Student: The target is a DUF4178 domain-containing protein from Mycobacterium, possibly just one domain of it.
Target sequence: MRGSVTFREGPFVWWEHLLEGGDQPIWFSVEEDDGRLELAMWITRKDVPLRPGDPYVVDGAMFHETERGRASYTTEGTTGLPAGGEMEFVDCTNEDETVLLSFERWAPDMPWEVSTGKAVSPGELTVYAAPPPSPA
Starting minibinder, 78 residues: LEIRARDAGFYLEQDDDEITLTFLVEASGVSTEDAPAIARSIAELMFGPDDVDMEVYEEEDEDDGNTYVTVTVRRRRQ

Backbone model:
């Protein structure tokens, strides 16, 4: 793991972890909503030159905003981000809510960063391959 | 194709006092160094900042050649 970000918005706290990934770095988000754990994996889209307010078309899909806001954050490890501050975010999803799109601006003088992602359901078994036997 | 269009070799098991996460390293990129920080953030969200016990286990499956990392986060009993 290359680094982590802790976010705070009022009483809410959540994390994003920057992982090495298989082919490219990935962000792994960890948050809670209404008593439920919500996990997602993200990749940064430097190939997508969109900003909040543009028509949101990515990979041939149309997205709409679901939430936007501001959060304070702190970082650990090597993230390439400021050590801490206030960031802005705009979260979006496609029509059938199978893909996520997010805009994040980590300081007022930094450009918007675009990411695409997919939720991982912690209440359901999500397996790419069979898990190993439990140790013990 | 996008990596994010697929599941990342992730297995989650959860009960009231225990969360177990298993990652397929080759798909997720999660290593033994990564798993504790991820599991601790989850434990803090779900159990609060109270004491937890954590175990980390790594195993290479000789049959498929994949590497798996398993983290168990358990609420410490009073």
């Amino acid at each position: 793991m290359r680094g982590s970000v802790t976010f705070r918005e009022g009483p809410f706290v959540w994390w994003e972890h920057l992982l090495e990934g298989g082919d490219q770095p990935i962000w792994f988000s960890v948050e809670e909503d209404d008593g439920r754990l919500e996990l997602a994996m993200w990749i940064t889209r430097k190939d997508v030159p969109l900003r909040p307010g543009d028509p949101y078309v990515v990979d041939g899909a149309m997205f709409h905003e679901t939430e936007r806001g501001r959060a304070s954050y702190t970082t650990e490890g090597t993230t390439g981000l400021p050590a801490g501050g206030e960031m802005e975010f705009v979260d979006c999803t496609n029509e059938d809510e199978t893909v996520l799109l997010s805009f994040e601006r980590w300081a007022p003088d930094m450009p918007w960063e675009v990411s695409t992602g997919k939720a991982v359901s912690p209440g359901e078994l999500t397996v790419y391959a069979a898990p190993p036997p439990s140790p013990a | 194709l996008e990596i994010r269009a697929r599941d990342a070799g992730f297995y989650l098991e959860q009960d009231d006092d225990e969360i177990t996460l298993t990652f397929l390293v080759e798909a997720s990129g999660v290593s033994t160094e990564d798993a504790p920080a991820i599991a601790r953030s989850i434990a803090e969200l779900m159990f609060g900042p109270d004491d937890v016990d954590m175990e980390v286990y790594e195993e290479e499956d000789e049959d498929d050649g994949n590497t798996y990392v398993t983290v168990t986060v358990r609420r410490r009993r009073q």
What is the site like?

Tutor: It is a largely hydrophobic surface of strands, including target Trp15, His17, Leu19, Phe28, Leu37 and Leu39, bordered by loops. Every structure and outcome here is computed, and none is measured. Each design is compared with the template, the best design so far.

Student: What happens when binder Tyr11 goes to His and Val30 to Ile?

Tutor: The design ranks about the same, so the template stays. His11 loses the tyrosine's packing against target Leu125, Val127 and Pro131, while Ile30 reaches target Phe28 and Met41 in a shifted pose. Loss and gain may cancel.

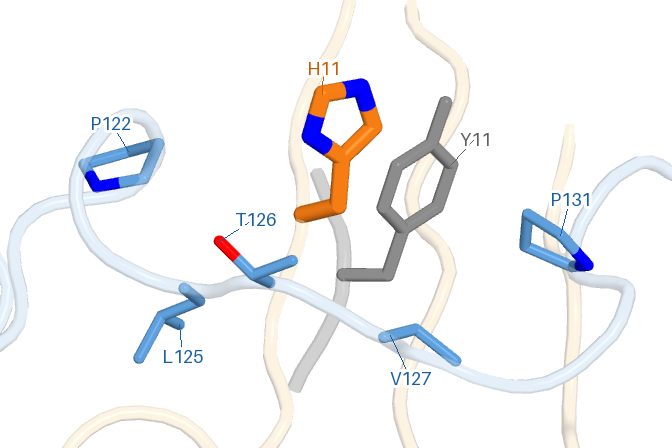
Tyr11 to His near target Leu125, Val127 and Pro131, with the old side chain gray, the new one orange and target residues blue. These views use one predicted model apiece and draw its polar contacts as dashes; the discussion ignores those that don't recur across predictions.

Student: And Glu26 to Met with Tyr68 to Phe?

Tutor: Again the ranking hardly moves. Met26 finds no lasting partner. Phe68, lacking the hydroxyl, loses the hydrogen bond to target Ala130's backbone and the packing on Pro131 and Pro132. The binder shifts and makes other contacts, which may compensate.

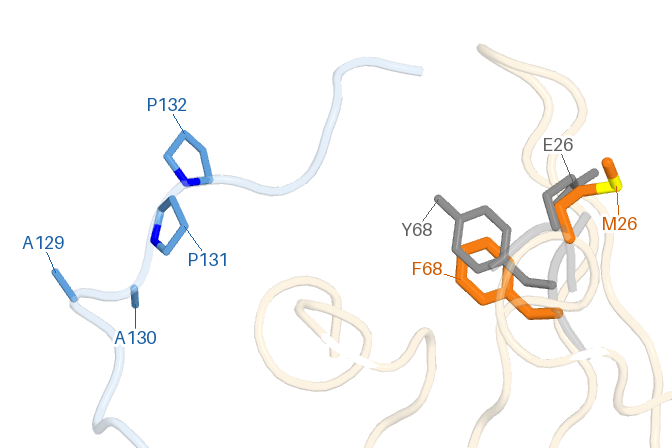
Tyr68 to Phe and Glu26 to Met, with target Ala130, Pro131 and Pro132.

Student: What about Ile3 to Arg, Ser41 to Phe, Tyr57 to Trp and Tyr68 to Lys?

Tutor: That ranks far worse, with no reliable placement of the binder. Ser41 in the template's helix lies against target Trp15 and hydrogen-bonds to His17. Phenylalanine cannot make that bond and may crowd the spot, but any of these mutations could contribute.

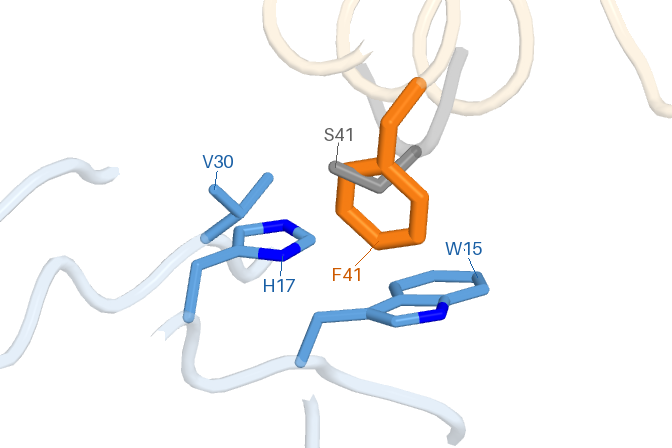
Ser41 to Phe, laid onto the template's pose, with target Trp15, His17 and Val30.

Student: How does Ser28 to Ala fare?

Tutor: It comes out behind, and its pose is uncertain. This loop serine only grazes target Leu19, Gly21, Ile26 and Met41. Alanine adds no reach, though such faint contacts hardly explain the drop.

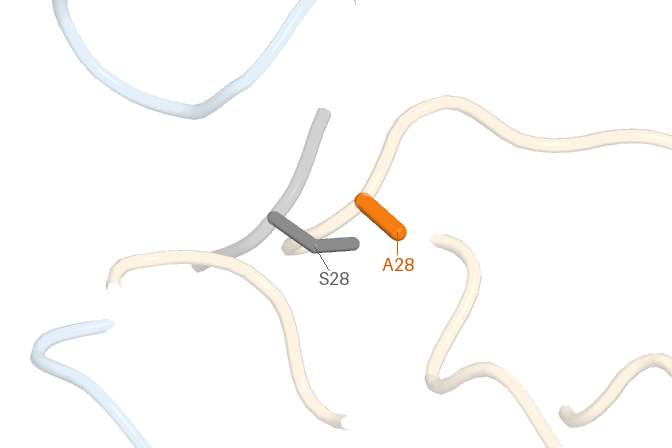
Ser28 to Ala, with no target residue close enough to draw.

Student: Arg4 to Met?

Tutor: The design ranks worse and has no dependable pose. Arg4, in the binder's first strand, has no stable target contact in the template, so the contacts offer no explanation.

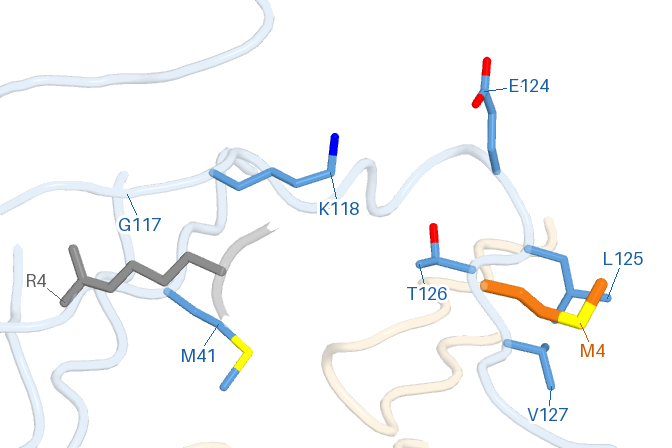
Arg4 to Met, laid onto the template's pose, near target Lys118, Glu124 and Leu125.

Student: And Arg4 to Trp?

Tutor: It also ranks worse, without a convincing pose. Both replacements trade a charge for a hydrophobic group, so this position may prefer a polar side chain.

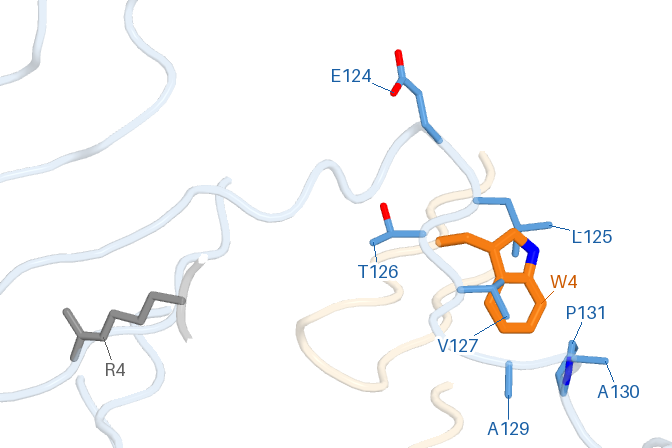
Arg4 to Trp, laid onto the template's pose, near target Glu124, Leu125 and Thr126.

Student: What does Ser28 to Phe do?

Tutor: It ranks better and becomes the template. The pose shifts, and the ring settles against target Leu19, Ile26 and Met41, which serine only brushed. Its backbone also hydrogen-bonds with that of target Glu20. The patch seems to reward a hydrophobic group large enough to reach it, which alanine is not.

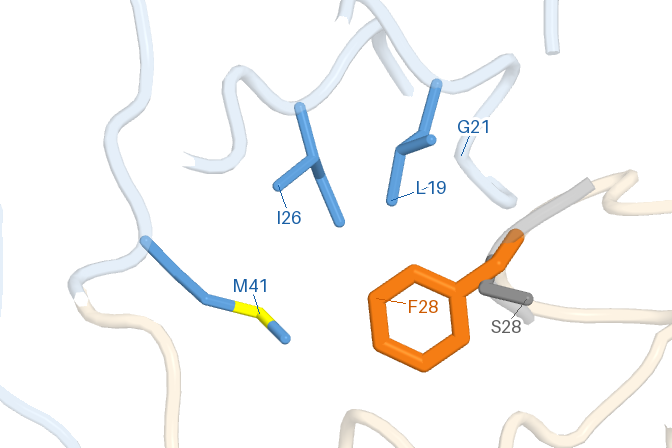
Ser28 to Phe, with the old binder laid onto the new pose, beside target Leu19, Ile26 and Met41.

Student: Glu44 to Arg?

Tutor: It comes out level, and the template stays. Either side chain rests against target Trp15, presumably through its carbon stem. Arginine brings a positive charge near target Arg8, with no evident net cost.

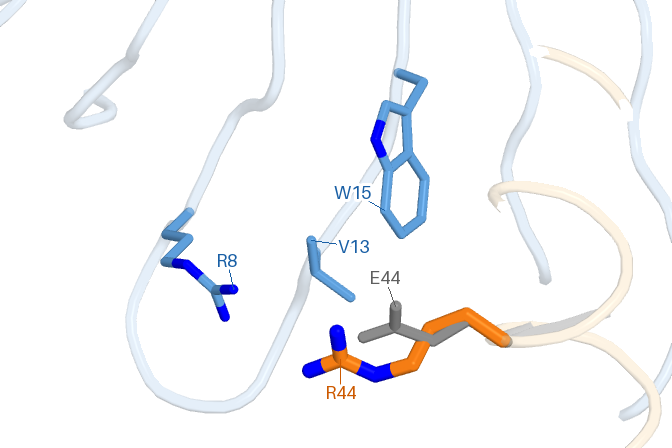
Glu44 to Arg, with target Arg8, Val13 and Trp15.

Student: Leu1 to Asn with Arg6 to Thr?

Tutor: This design comes out ahead, and both mutations are kept. Asn1 only skims target Pro133 and Ser134, and Thr6 is similarly slight against Ser121, Gly123 and Glu124. In the shifted pose, binder Phe28 meets target Phe28 and binder Gly29 bonds backbone to backbone with target Gly21. The benefit may be indirect.

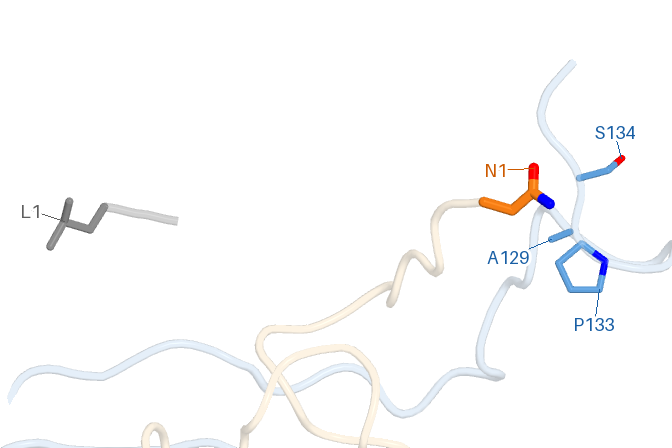
Leu1 to Asn, with the old binder laid onto the new pose, near target Ala129, Pro133 and Ser134.

Student: What about Ala5 to Tyr, Gln14 to Met, Glu33 to Asp and Glu44 to Arg?

Tutor: The combination ranks better and is the new template. Ala5 and Gln14 had no lasting target contacts. With the pose shifted, Tyr5 lies against target Leu37, Leu39, Val120, Ser121 and Pro122 and hydrogen-bonds to Leu37's backbone, while Met14 also covers Leu37. Asp33 has no regular partner, and Arg44 stays on target Trp15. The added hydrophobic packing is a plausible cause, though no single mutation can take the credit.

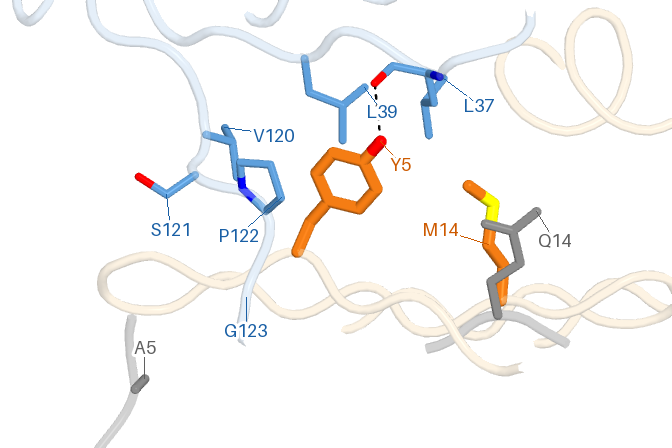
Ala5 to Tyr and Gln14 to Met, with the old binder laid onto the new pose, near target Leu37, Leu39, Val120 and Pro122.

Student: Ala27 to Leu?

Tutor: The ranking is essentially unchanged, so it is not kept. Both residues hydrogen-bond to target Gly22 through the backbone, which needs no particular side chain. Elsewhere, some contacts come and others go.

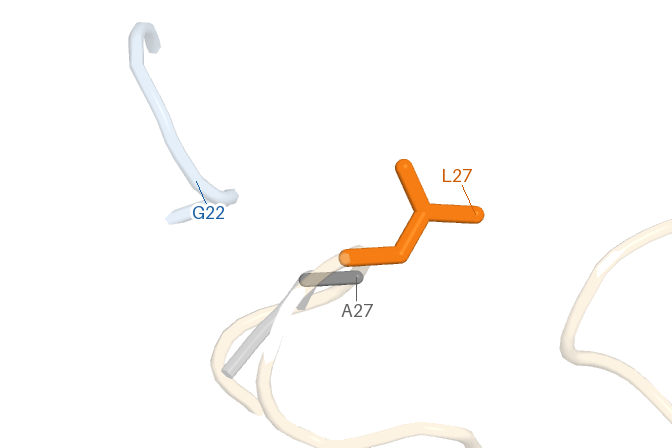
Ala27 to Leu beside target Gly22.

Student: Phe10 to Tyr?

Tutor: It ranks far worse. Phe10, in the binder's second strand, nestles among target Phe28, Leu39, Met41 and Val120. Tyrosine keeps only Phe28 and Leu39, the pose moves, and binder Tyr5 loses its hold on target Leu37. The extra hydroxyl probably fits poorly here, since burying a polar group without a partner is costly.

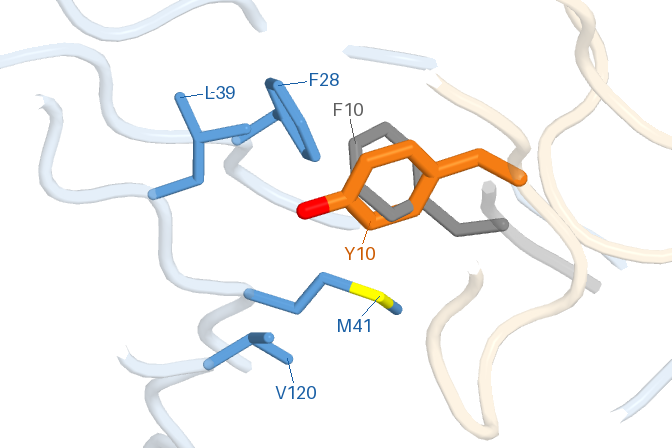
Phe10 to Tyr among target Phe28, Leu39, Met41 and Val120.

Student: Val30 to Trp with Ser41 to Met?

Tutor: The design falls far behind, with no trustworthy pose. Binder Val30 sat against target Leu19, where tryptophan may be too bulky, and methionine cannot replace Ser41's hydrogen bond to target His17. Both designs that enlarge Ser41 rank far worse, but neither changes it alone.

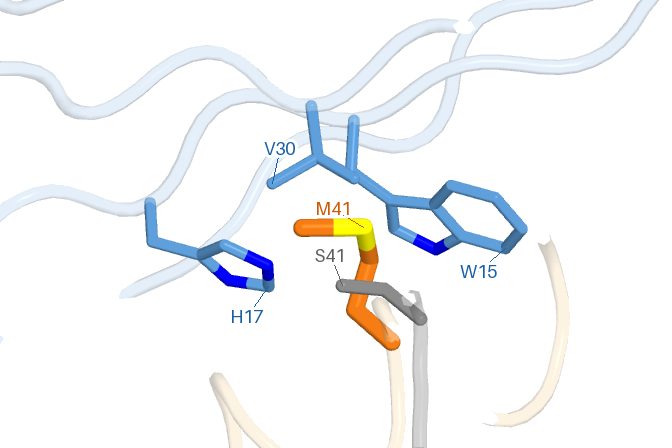
Ser41 to Met, laid onto the template's pose, with target Trp15, His17 and Val30.

Student: Phe23 to Tyr with Ala37 to Leu?

Tutor: It ranks worse. Light touches become fuller packing, Tyr23 on target Leu19 and Leu37 on target Met1. However, the pose shifts, and backbone hydrogen bonds from binder Arg4 to target Gly123 and binder Gly29 to target Glu20 disappear. The added bulk may disturb the wider fit.

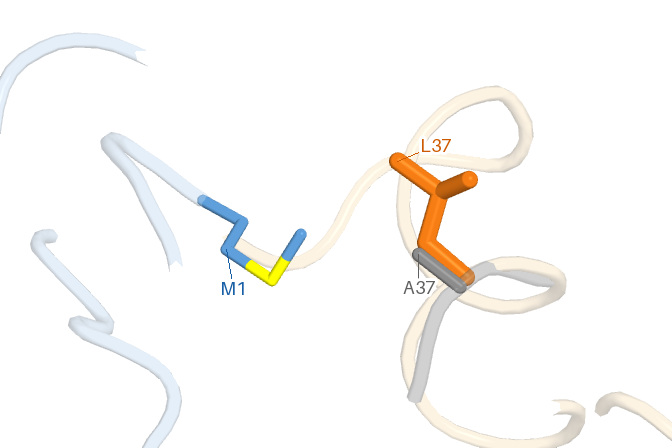
Ala37 to Leu beside target Met1.

Student: Glu2 to Val?

Tutor: This one comes out ahead and becomes the template. Glu2 was only in glancing contact with target Leu125 and Thr126, and valine has no persistent partner, so the contacts do not explain the gain.

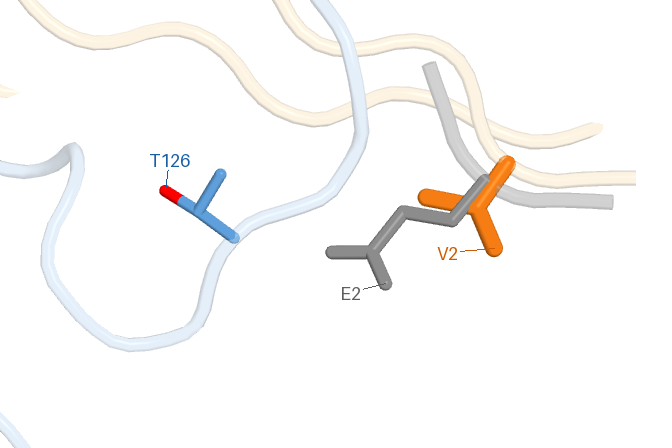
Glu2 to Val near target Thr126.

Student: Tyr5 to Met with Ile38 to Ser?

Tutor: It ranks far worse, and the pose is unreliable. Methionine lacks the ring and hydroxyl that Tyr5 brings to the patch around target Leu37. Small, polar serine is unlikely to match Ile38's packing on target Met1, His17 and Phe28. Either loss, or both, could be responsible.

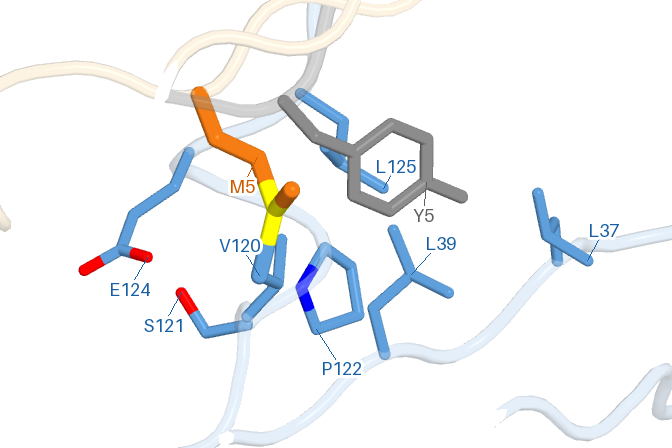
Tyr5 to Met, with target Leu37, Leu39, Val120 and Pro122.

Student: Asp7 to Ser with Ala27 to Leu?

Tutor: The pair ranks better and is kept. Ser7 fits against target Val120, which aspartate only grazed, perhaps because a small uncharged group suits that nonpolar neighbour. Leu27 bonds backbone to backbone with target Gly22, which Ala27 only brushed in this template. Ala27 to Leu alone made no clear difference earlier, hinting at Ser7, but the template has changed since.

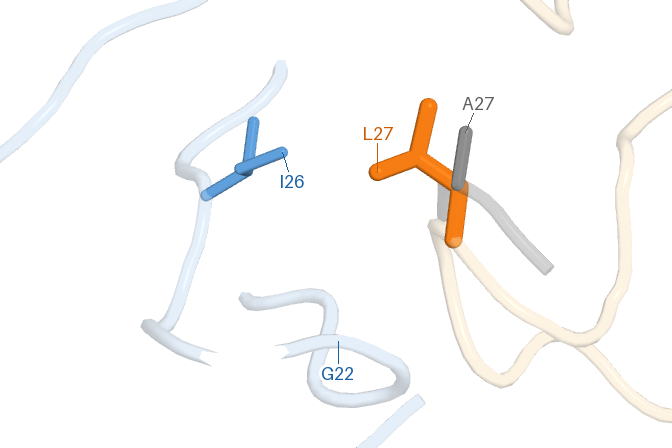
Ala27 to Leu, with target Gly22 and Ile26.

Student: Which design is best overall?

Tutor: That last one, which ranks far better than the start and has a confidently predicted interface. It carries Leu1 to Asn, Glu2 to Val, Ala5 to Tyr, Arg6 to Thr, Asp7 to Ser, Gln14 to Met, Ala27 to Leu, Ser28 to Phe, Glu33 to Asp and Glu44 to Arg.
Final sequence: NVIRYTSAGFYLEMDDDEITLTFLVELFGVSTDDAPAIARSIARLMFGPDDVDMEVYEEEDEDDGNTYVTVTVRRRRQ

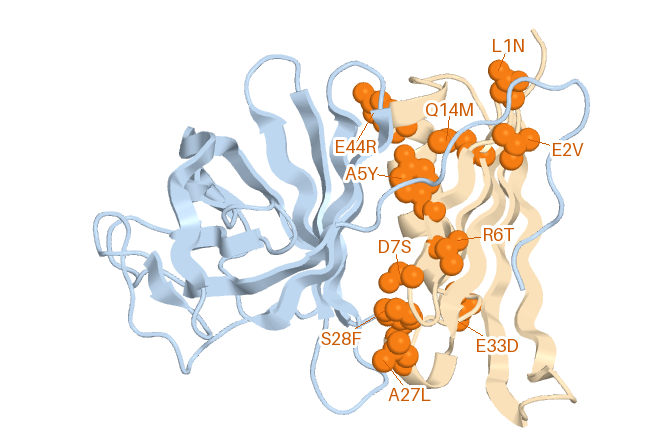
The final complex, with the target pale blue, the binder pale orange and side chains that differ from the start as orange spheres.

Student: So what does this target want from a binder?

Tutor: The predictions favor broad hydrophobic coverage, edged with backbone hydrogen bonds. The clearest cases are binder Phe28 on target Leu19, Ile26 and Met41, and binder Phe10 among target Phe28, Leu39, Met41 and Val120. With less direct evidence, they favor Tyr5 and Met14 over target Leu37, and a small neutral residue at binder position 7.

Along the helix, binder Ile38, Ile42, Leu45 and Met46 supply nonpolar packing, while small, polar Ser41 bonds to target His17. Position 44 accepts either glutamate or arginine against target Trp15.

The predictions argue against tyrosine at binder position 10, alanine at 28, and methionine or tryptophan at 4. Enlarging Ser41 or shrinking Ile38 also looks risky, though those mutations appear only in combinations.